# A nanobody against the helices and loops of HndB

The binder covers a patch of HndB, a bacterial NADP-reducing hydrogenase subunit, where helices meet neighboring loops and strand ends. Leucine, valine and glycine offer nonpolar surface here, while acidic residues, lysines and glutamines offer polar partners.

Target sequence: MPTVKSLDDLRKIKEQAMQKREIKTASGQAQVTVAMGTCGIAAGARETMKAVLETIEADQLQGIVVTQTGCIGLCEWEPIVQVTIGDQPKVTYGKVTPERAQQILKEHVVGGQVVKNLVVPA

Starting nanobody (VHH) sequence: QLQLVESGGGLVQAGGSLRLSCTASGSDYNLGWFRQGPGKEREFVAVIFLLSGSTYYVDSVKGRFTISRDNAKNTLYLQMNSLKSEDTAVYYCAAVELNHLGFSYWGKGTRVTVSS

Co-folded model of the target and the binder:
């Protein structure tokens, strides 16, 4: 029942994002955004979002606000994940498979190290 | 307040092994290893999560390095096998509280040199 779980996950994300938006002004907050426009979904963004949520749950990661957005104009690079930590500039990742989403969460969000080879070129 | 003291670094031939240790003065932290090679920025190597017990490694060390912890001794380990010259670095033990992101506590480091 992955589809039903995915829909429930999206509602849960909205609730978590609203609560964690109030906490985001505090130091140490991270925002992880998955582009869920039509081209993103066709490229696998639902699976990418699922991997983000599962990784957070599996390792009980704290301080992460997960949101979604529509198309950001980079359809060739979908699935796209954007990461913002505190005041740092937003980092945009492309071609983010479920495995790469886990990598981004562990290395960048937990470890503080941008995964440079996955960053969308400027 | 948290003190982290690394040990076990040294000189080793390529293909060899070393085991790093880190003694922590407290508990209830997620623990990890970072490294800084000559002329490079400090980079993430591995993490072990206290609550789940799960581990994560950067791709360059997967299958060669094993992170583990002994909670009774507040000691973190990094078993490094099949060492390569690019593994030459100062290795840092790091910690973060369970309800935080971003490692905030750092040891002084232990030097690992891998010769060819």
């Amino acid at each position: 029942m992955p589809t039903v779980k995915s829909l429930d996950d999206l509602r849960k994300i909205k609730e978590q994002a609203m609560q964690k938006r109030e906490i985001k002004t505090a130091s140490g907050q991270a925002q992880v955004t998955v582009a869920m426009g039509t081209c993103g979904i066709a490229a696998g963004a639902r699976e990418t979002m699922k991997a983000v949520l599962e990784t957070i749950e599996a390792d009980q990661l704290q301080g992460i606000v997960v949101t979604q957005t529509g198309c950001i104009g980079l359809c060739e690079w979908e699935p796209i994940v954007q990461v913002t930590i505190g005041d740092q500039p937003k980092v945009t990742y492309g071609k983010v498979t479920p495995e790469r989403a886990q990598q981004i969460l562990k290395e960048h969000v937990v470890g503080g190290q941008v995964v440079k080879n996955l960053v969308v070129p400027a | 307040q948290l003190q982290l003291v690394e040990s076990g670094g040294g000189l080793v031939q390529a293909g060899g092994s070393l085991r790093l240790s880190c003694t922590a003065s407290g508990s209830d932290y997620n623990l990890g290893w970072f490294r800084q090679g000559p002329g490079k920025e400090r980079e993430f190597v591995a993490v072990i999560f206290l609550l789940s017990g799960s581990t994560y490694y950067v791709d360059s060390v997967k299958g060669r390095f094993t992170i583990s912890r002994d909670n009774a001794k507040n000691t973190l380990y990094l078993q490094m096998n099949s060492l390569k010259s690019e593994d030459t670095a100062v290795y840092y033990c790091a910690a973060v509280e369970l309800n935080h992101l971003g490692f905030s506590y750092w040891g002084k480091g232990t030097r690992v040199t891998v010769s060819s």

Numbering runs sequentially along each chain and follows no antibody scheme. Every structure and outcome here is a computed prediction, with no laboratory measurement behind it.

The binder's second complementarity-determining region, CDR2, lies over target Asp59 and Gln60, and CDR3 reaches target Ile64, Val109 and Val110. Framework residues cover target Lys106, Glu107, Gly111 and Gln113. Each mutant is built on the running best, initially the starting design, and compared with it.

## The CDR loops beside target Asp59 and Gln62

Ser52→Tyr enlarges a CDR2 serine that hydrogen-bonds to target Asp59. The edit is computed to be strongly unfavorable, and the serine stays. The mutant cannot be placed reliably on the target, so its contacts are unknown. A tyrosine hydroxyl sits much farther from the backbone than a serine hydroxyl and probably cannot serve the same partner.

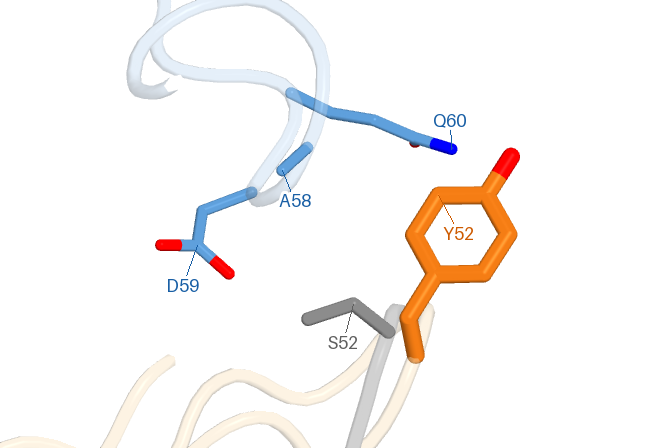
Ser52→Tyr is laid onto the earlier pose near target Ala58, Asp59 and Gln60, with the old side chain gray, the new one orange and target residues blue. Each close-up shows one of several predicted models, with close polar atoms joined by dashes; the description keeps to bonds found in a majority of the models.

His100→Lys changes a CDR3 residue with no lasting target contact. The result is a predicted gain, and Lys100 enters the running best. The lysine only grazes target Gln62, too little to explain the outcome, although a flexible, charged side chain may suit a position largely outside the interface.

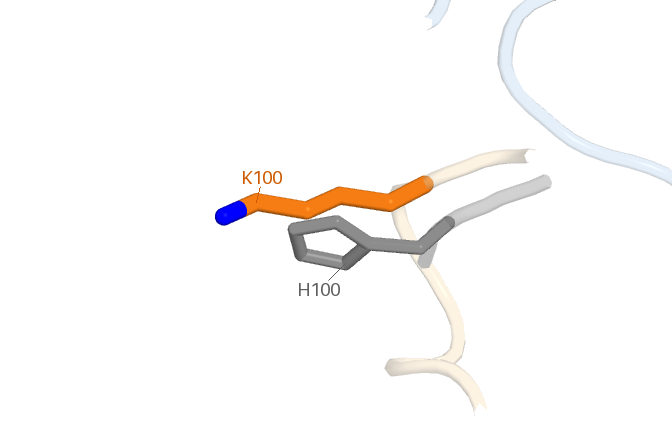
His100→Lys is shown with no target residue close enough to draw.

## The base of CDR2

Val47→Tyr puts an aromatic ring in place of a valine that does not consistently reach the target. This mutant underperforms in silico and is set aside. Tyr47 lies against target Lys106 and Val110, but binder Phe49 loses Lys106, and binder Ser52 loses its hydrogen bond to target Asp59. The added ring seems to compete for surface that a neighbor already uses.

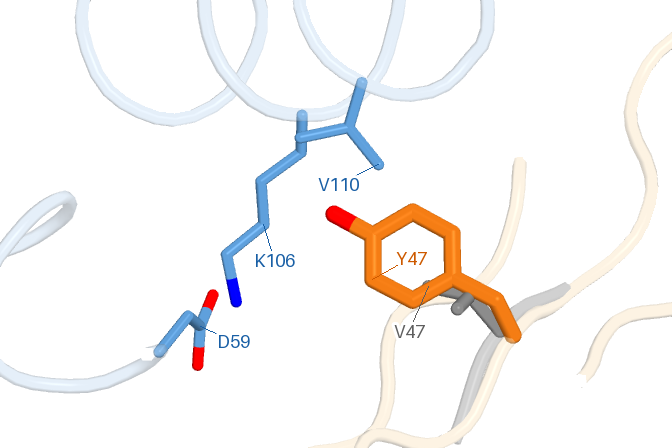
Val47→Tyr appears with target Asp59, Lys106 and Val110, the old binder laid onto the new pose.

Phe49→Tyr adds a hydroxyl to a ring nestled among target Asp59, Leu61, Lys106 and Val110. A large predicted loss follows, so Phe49 remains. No dependable binding arrangement emerges. One possibility is that this partly hydrophobic site offers the hydroxyl neither room nor a good hydrogen-bond partner.

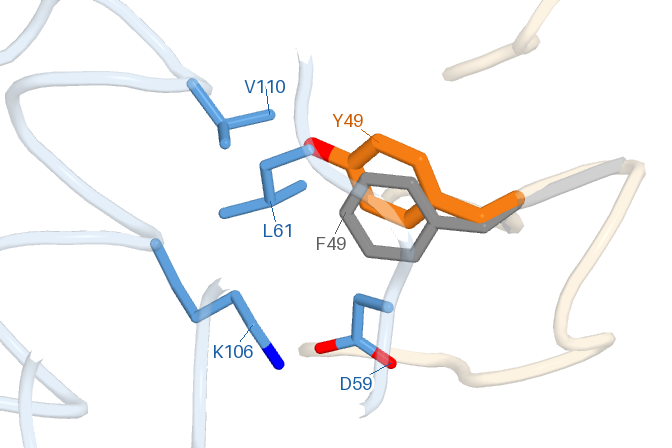
Phe49→Tyr is laid onto the earlier pose among target Asp59, Leu61, Lys106 and Val110.

## The loop at target Gln60 and Gln62

Asn99→Tyr replaces a small CDR3 amide that just brushes target Gln62. It is predicted to impair binding severely and is dropped. The mutant's position on the target is uncertain, and the faint original contact does not explain so large an effect. Asparagine may help shape the loop, or the ring may not fit.

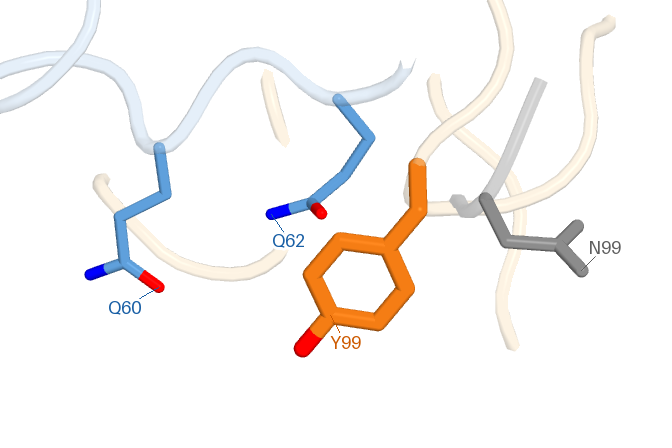
Asn99→Tyr is overlaid on the earlier pose beside target Gln60 and Gln62.

Leu51→Arg exchanges a CDR2 leucine resting on target Gln60 for a longer, charged residue. The modelled interaction gets stronger, and Arg51 joins Lys100 in the running best. Arginine still rests on Gln60 and now hydrogen-bonds to it. Its hydrocarbon stem can stand in for leucine, while its tip plausibly suits these polar surroundings better.

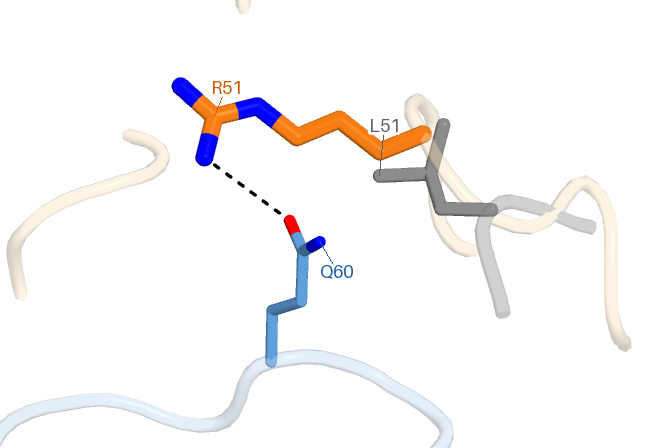
Leu51→Arg is shown next to target Gln60.

## The hydrophobic contacts of binder Phe49 and Leu101

Phe49→Tyr now comes on the background containing Arg51, where the phenylalanine still touches target Asp59, Leu61, Lys106 and Val110. The edit is computed to be highly unfavorable and is not kept. Tyrosine retains those partners. Elsewhere, binder Glu41 forms a salt bridge with target Lys116, and target Val110 gains packing from binder Leu101 and a backbone hydrogen bond with binder Gly102. However, binder Phe44 loses target Gly111, and binder Val58 loses target Glu107. Accommodating the hydroxyl may cost more than the new contacts repay.

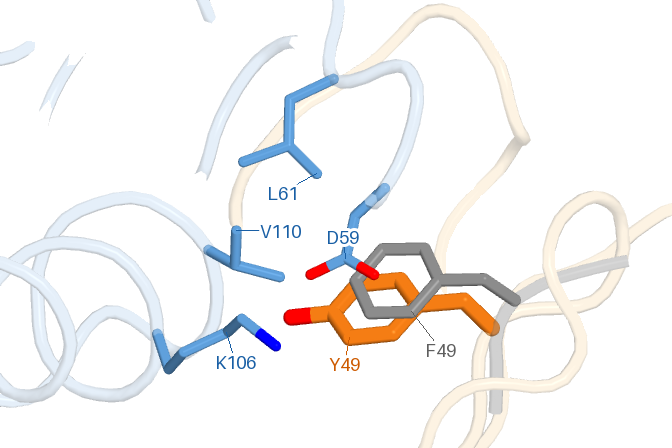
Phe49→Tyr is shown among target Asp59, Leu61, Lys106 and Val110.

Leu101→Tyr alters a CDR3 leucine that, in the running best, sits against target Ala30, Gly63 and Val109. The modelled interaction gets weaker, and leucine is retained. Tyrosine keeps these partners, adds target Gln62, Ile64 and Ile85, and hydrogen-bonds with the target backbone at Gly28 and Gln62. The binder also shifts, gaining contacts with target Gln60, Gln113 and Lys116, while its Phe49 leaves target Asp59 and Lys106 and its Phe44 leaves target Glu107. The larger ring appears to fit at the expense of aromatic packing elsewhere.

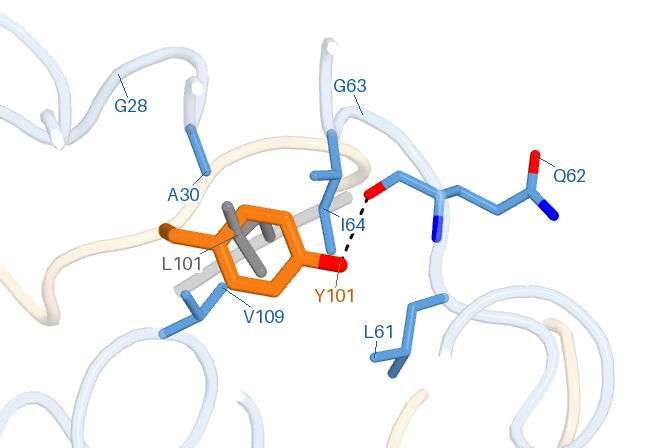
Leu101→Tyr is drawn with target residues including Gly28, Ala30, Gln62, Gly63, Ile64 and Val109.

Leu101→His brings a smaller, polar ring to the leucine's site on target Ala30, Gly63 and Val109. The predicted loss is large, leaving the running best unchanged. Histidine keeps those contacts, reaches target Ile64 and hydrogen-bonds to the backbone of target Gln62 and Gly63. Other contacts form with target Val110, Gly111 and Lys116, but binder Arg51 loses its hydrogen bond and binder Val58 leaves target Glu107. The new bonds may not compensate for stripping water from a polar ring.

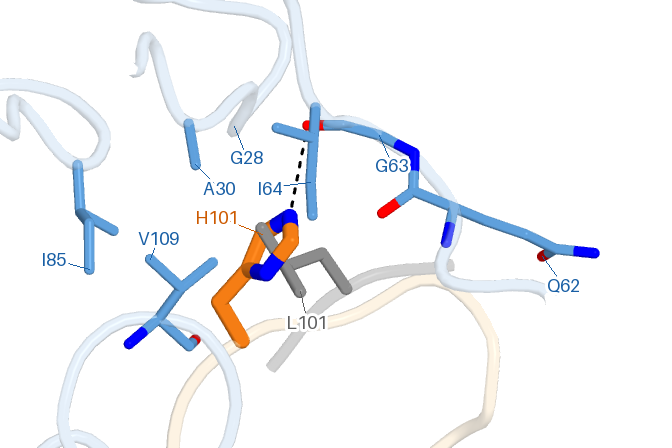
Leu101→His is drawn with target residues including Ala30, Gln62, Gly63, Ile64 and Val109.

## CDR2 against target Asp59

Ser52→Trp swaps the serine bonded to target Asp59 for the bulkiest side chain. The mutant underperforms badly in silico and is discarded. The binder moves, and tryptophan merely skims target Ala58 and Gln60, with no bond to Asp59. Binder Phe103 picks up target Gly111, but the indole probably has no room where the serine sits.

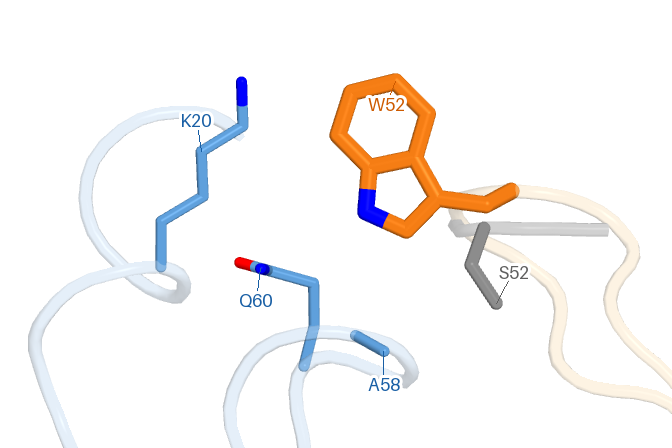
Ser52→Trp appears with target Lys20, Ala58 and Gln60, the old binder laid onto the new pose.

Phe49→Asn substitutes a short amide for the ring spanning target Asp59, Leu61, Lys106 and Val110. The modelled interaction becomes much weaker, so phenylalanine stays. Asparagine touches Asp59 and hydrogen-bonds to its backbone but reaches none of the others. Binder Arg51 also loses its hydrogen bond, and binder Val58 its contact with target Glu107. Together with the tyrosine mutants, this suggests a site suited to a large, wholly nonpolar side chain.

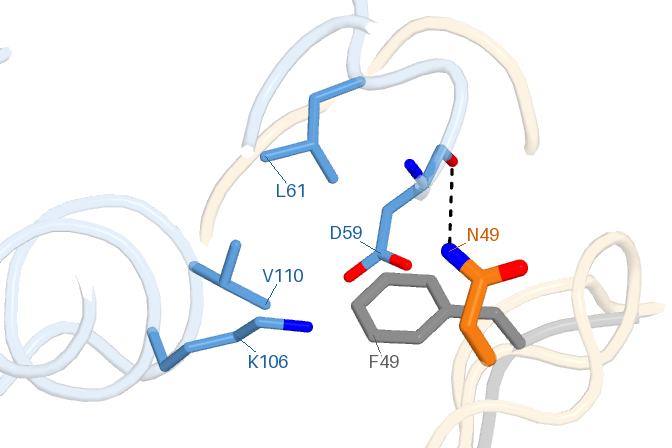
Phe49→Asn is shown with target Asp59, Leu61, Lys106 and Val110.

## The C-terminal side of CDR3

Tyr105→Leu removes an aromatic ring that has no persistent contact with the target. This edit is predicted to impair binding greatly and is not carried forward. Leucine makes no lasting contact either, while binder Phe103 gains target Gly111 and binder Arg51 loses its hydrogen bond. These small changes do not explain the result; the tyrosine may support CDR3 from within the nanobody.

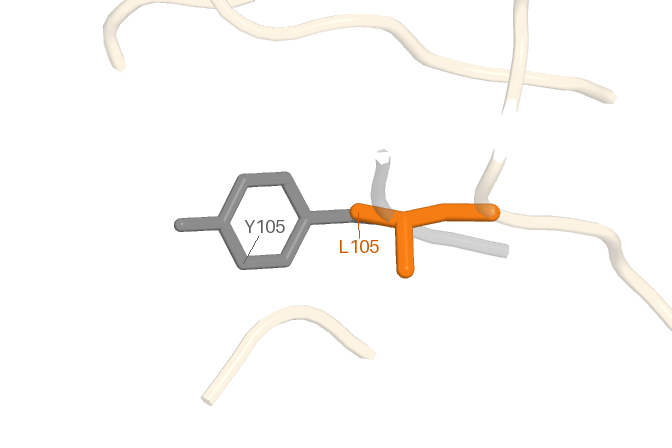
Tyr105→Leu is shown with no target residue near enough to include.

Phe103→Gly deletes a side chain lying on target Val110. It is computed to be very unfavorable, and Phe103 is retained. The prediction yields no trustworthy placement for the mutant. Glycine both removes hydrophobic surface and frees the backbone, and either could unsettle the loop.

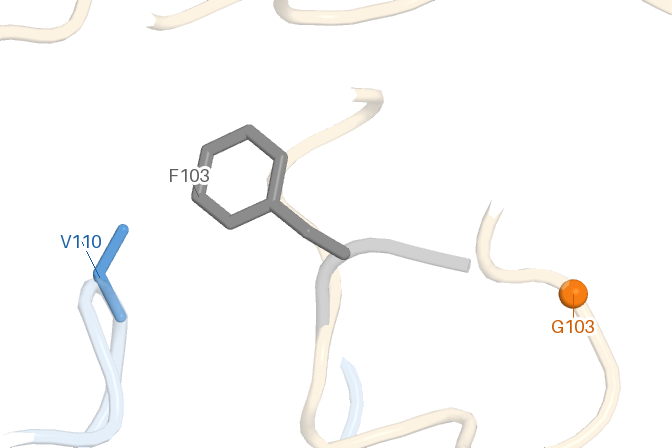
Phe103→Gly is laid onto the earlier pose beside target Val110.

## The serines of CDR2

Ser52→Phe replaces the hydroxyl that bonds to target Asp59 with a nonpolar ring. The outcome is a steep predicted loss, and the running best stands. Phenylalanine makes only glancing contact with target Ala58 and Gln60, the binder shifts, and its Leu101 leaves target Ala30. As with tryptophan, excess bulk and a missing hydrogen bond are the likely causes.

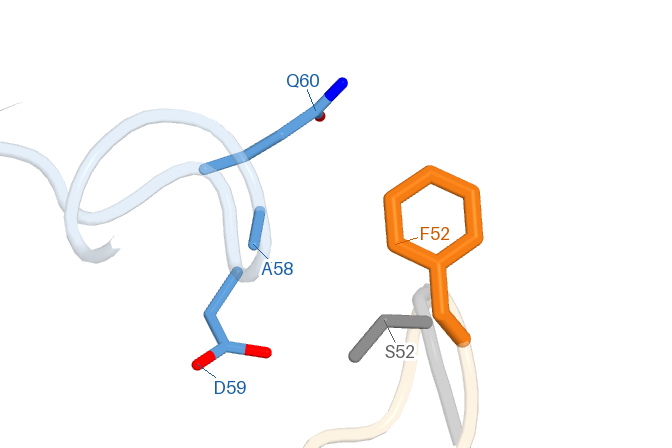
Ser52→Phe is shown near target Ala58, Asp59 and Gln60.

Ser54→Gly removes the side chain of the other serine hydrogen-bonded to target Asp59. This mutant outperforms the running best in silico, so Gly54 is kept. Glycine scarcely contacts Asp59, and binder Arg51 no longer hydrogen-bonds to target Gln60, so the contacts do not account for the gain. Glycine may let the CDR2 turn adopt a more comfortable backbone shape.

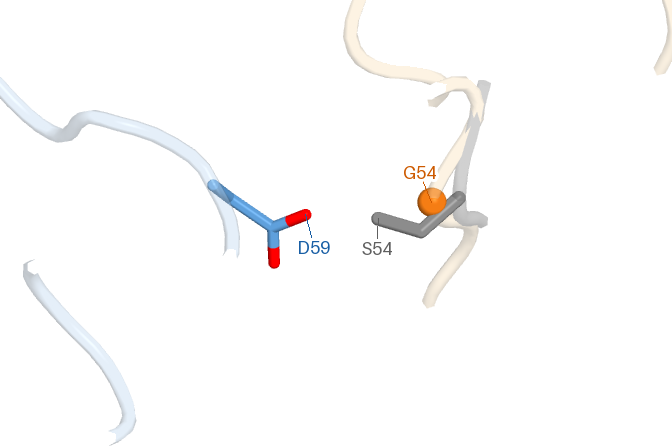
Ser54→Gly is shown beside target Asp59.

Ser52→Ile places a branched hydrocarbon where serine still hydrogen-bonds to target Asp59. The modelled interaction weakens sharply, and the edit is left out. Isoleucine presses against Asp59, but its side chain cannot donate a hydrogen bond, and binder Leu101 loses target Ala30. Every replacement tried here is larger than serine, so the effects of size and lost bonding cannot be separated.

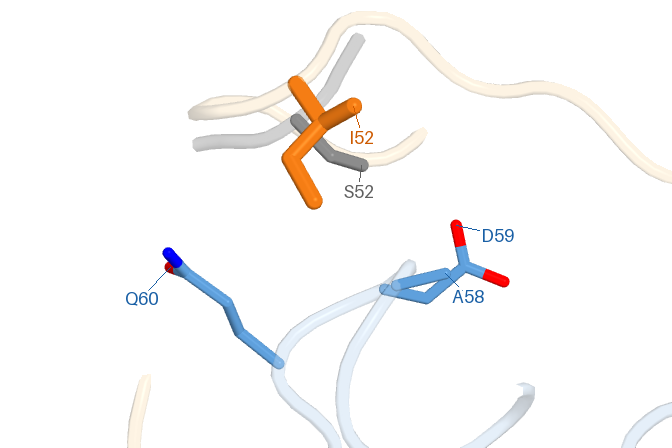
Ser52→Ile is shown with target Ala58, Asp59 and Gln60.

## The interface as a whole

The best design overall carries Leu51→Arg, Ser54→Gly and His100→Lys. It far outperforms the starting design in silico, and its interface is predicted with confidence.

Final sequence: QLQLVESGGGLVQAGGSLRLSCTASGSDYNLGWFRQGPGKEREFVAVIFLRSGGTYYVDSVKGRFTISRDNAKNTLYLQMNSLKSEDTAVYYCAAVELNKLGFSYWGKGTRVTVSS

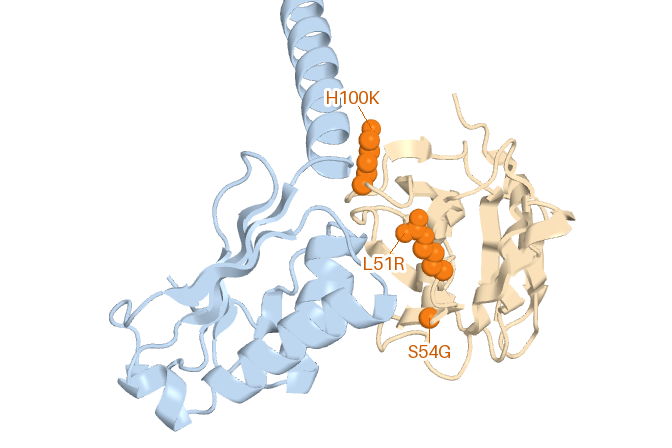
The whole final complex shows the target in pale blue and the binder in pale orange, with side chains that differ from the start as orange spheres.

The predictions favor nonpolar side chains at the main packing sites: binder Phe49 among target Asp59, Leu61, Lys106 and Val110, binder Leu101 on target Ala30, Gly63 and Val109, and binder Phe103 on target Val110. The binder's Phe34, Phe44, Tyr56 and Val58 cover the adjoining surface from target Lys106 to Gln113, although no mutant tests them.

Around that packing, the predictions favor a small hydrogen-bond donor, serine, at binder position 52 facing target Asp59, with arginine at 51, glycine at 54 and lysine at 100. They also favor keeping binder Asn99 and Tyr105, despite their scant contact with the target.

They disfavor bulk at binder positions 47 and 52, polar groups at 49, polar rings at 101 and removal of the ring at 103. On this surface, mutants that add contacts while disturbing the existing packing are predicted to bind less well.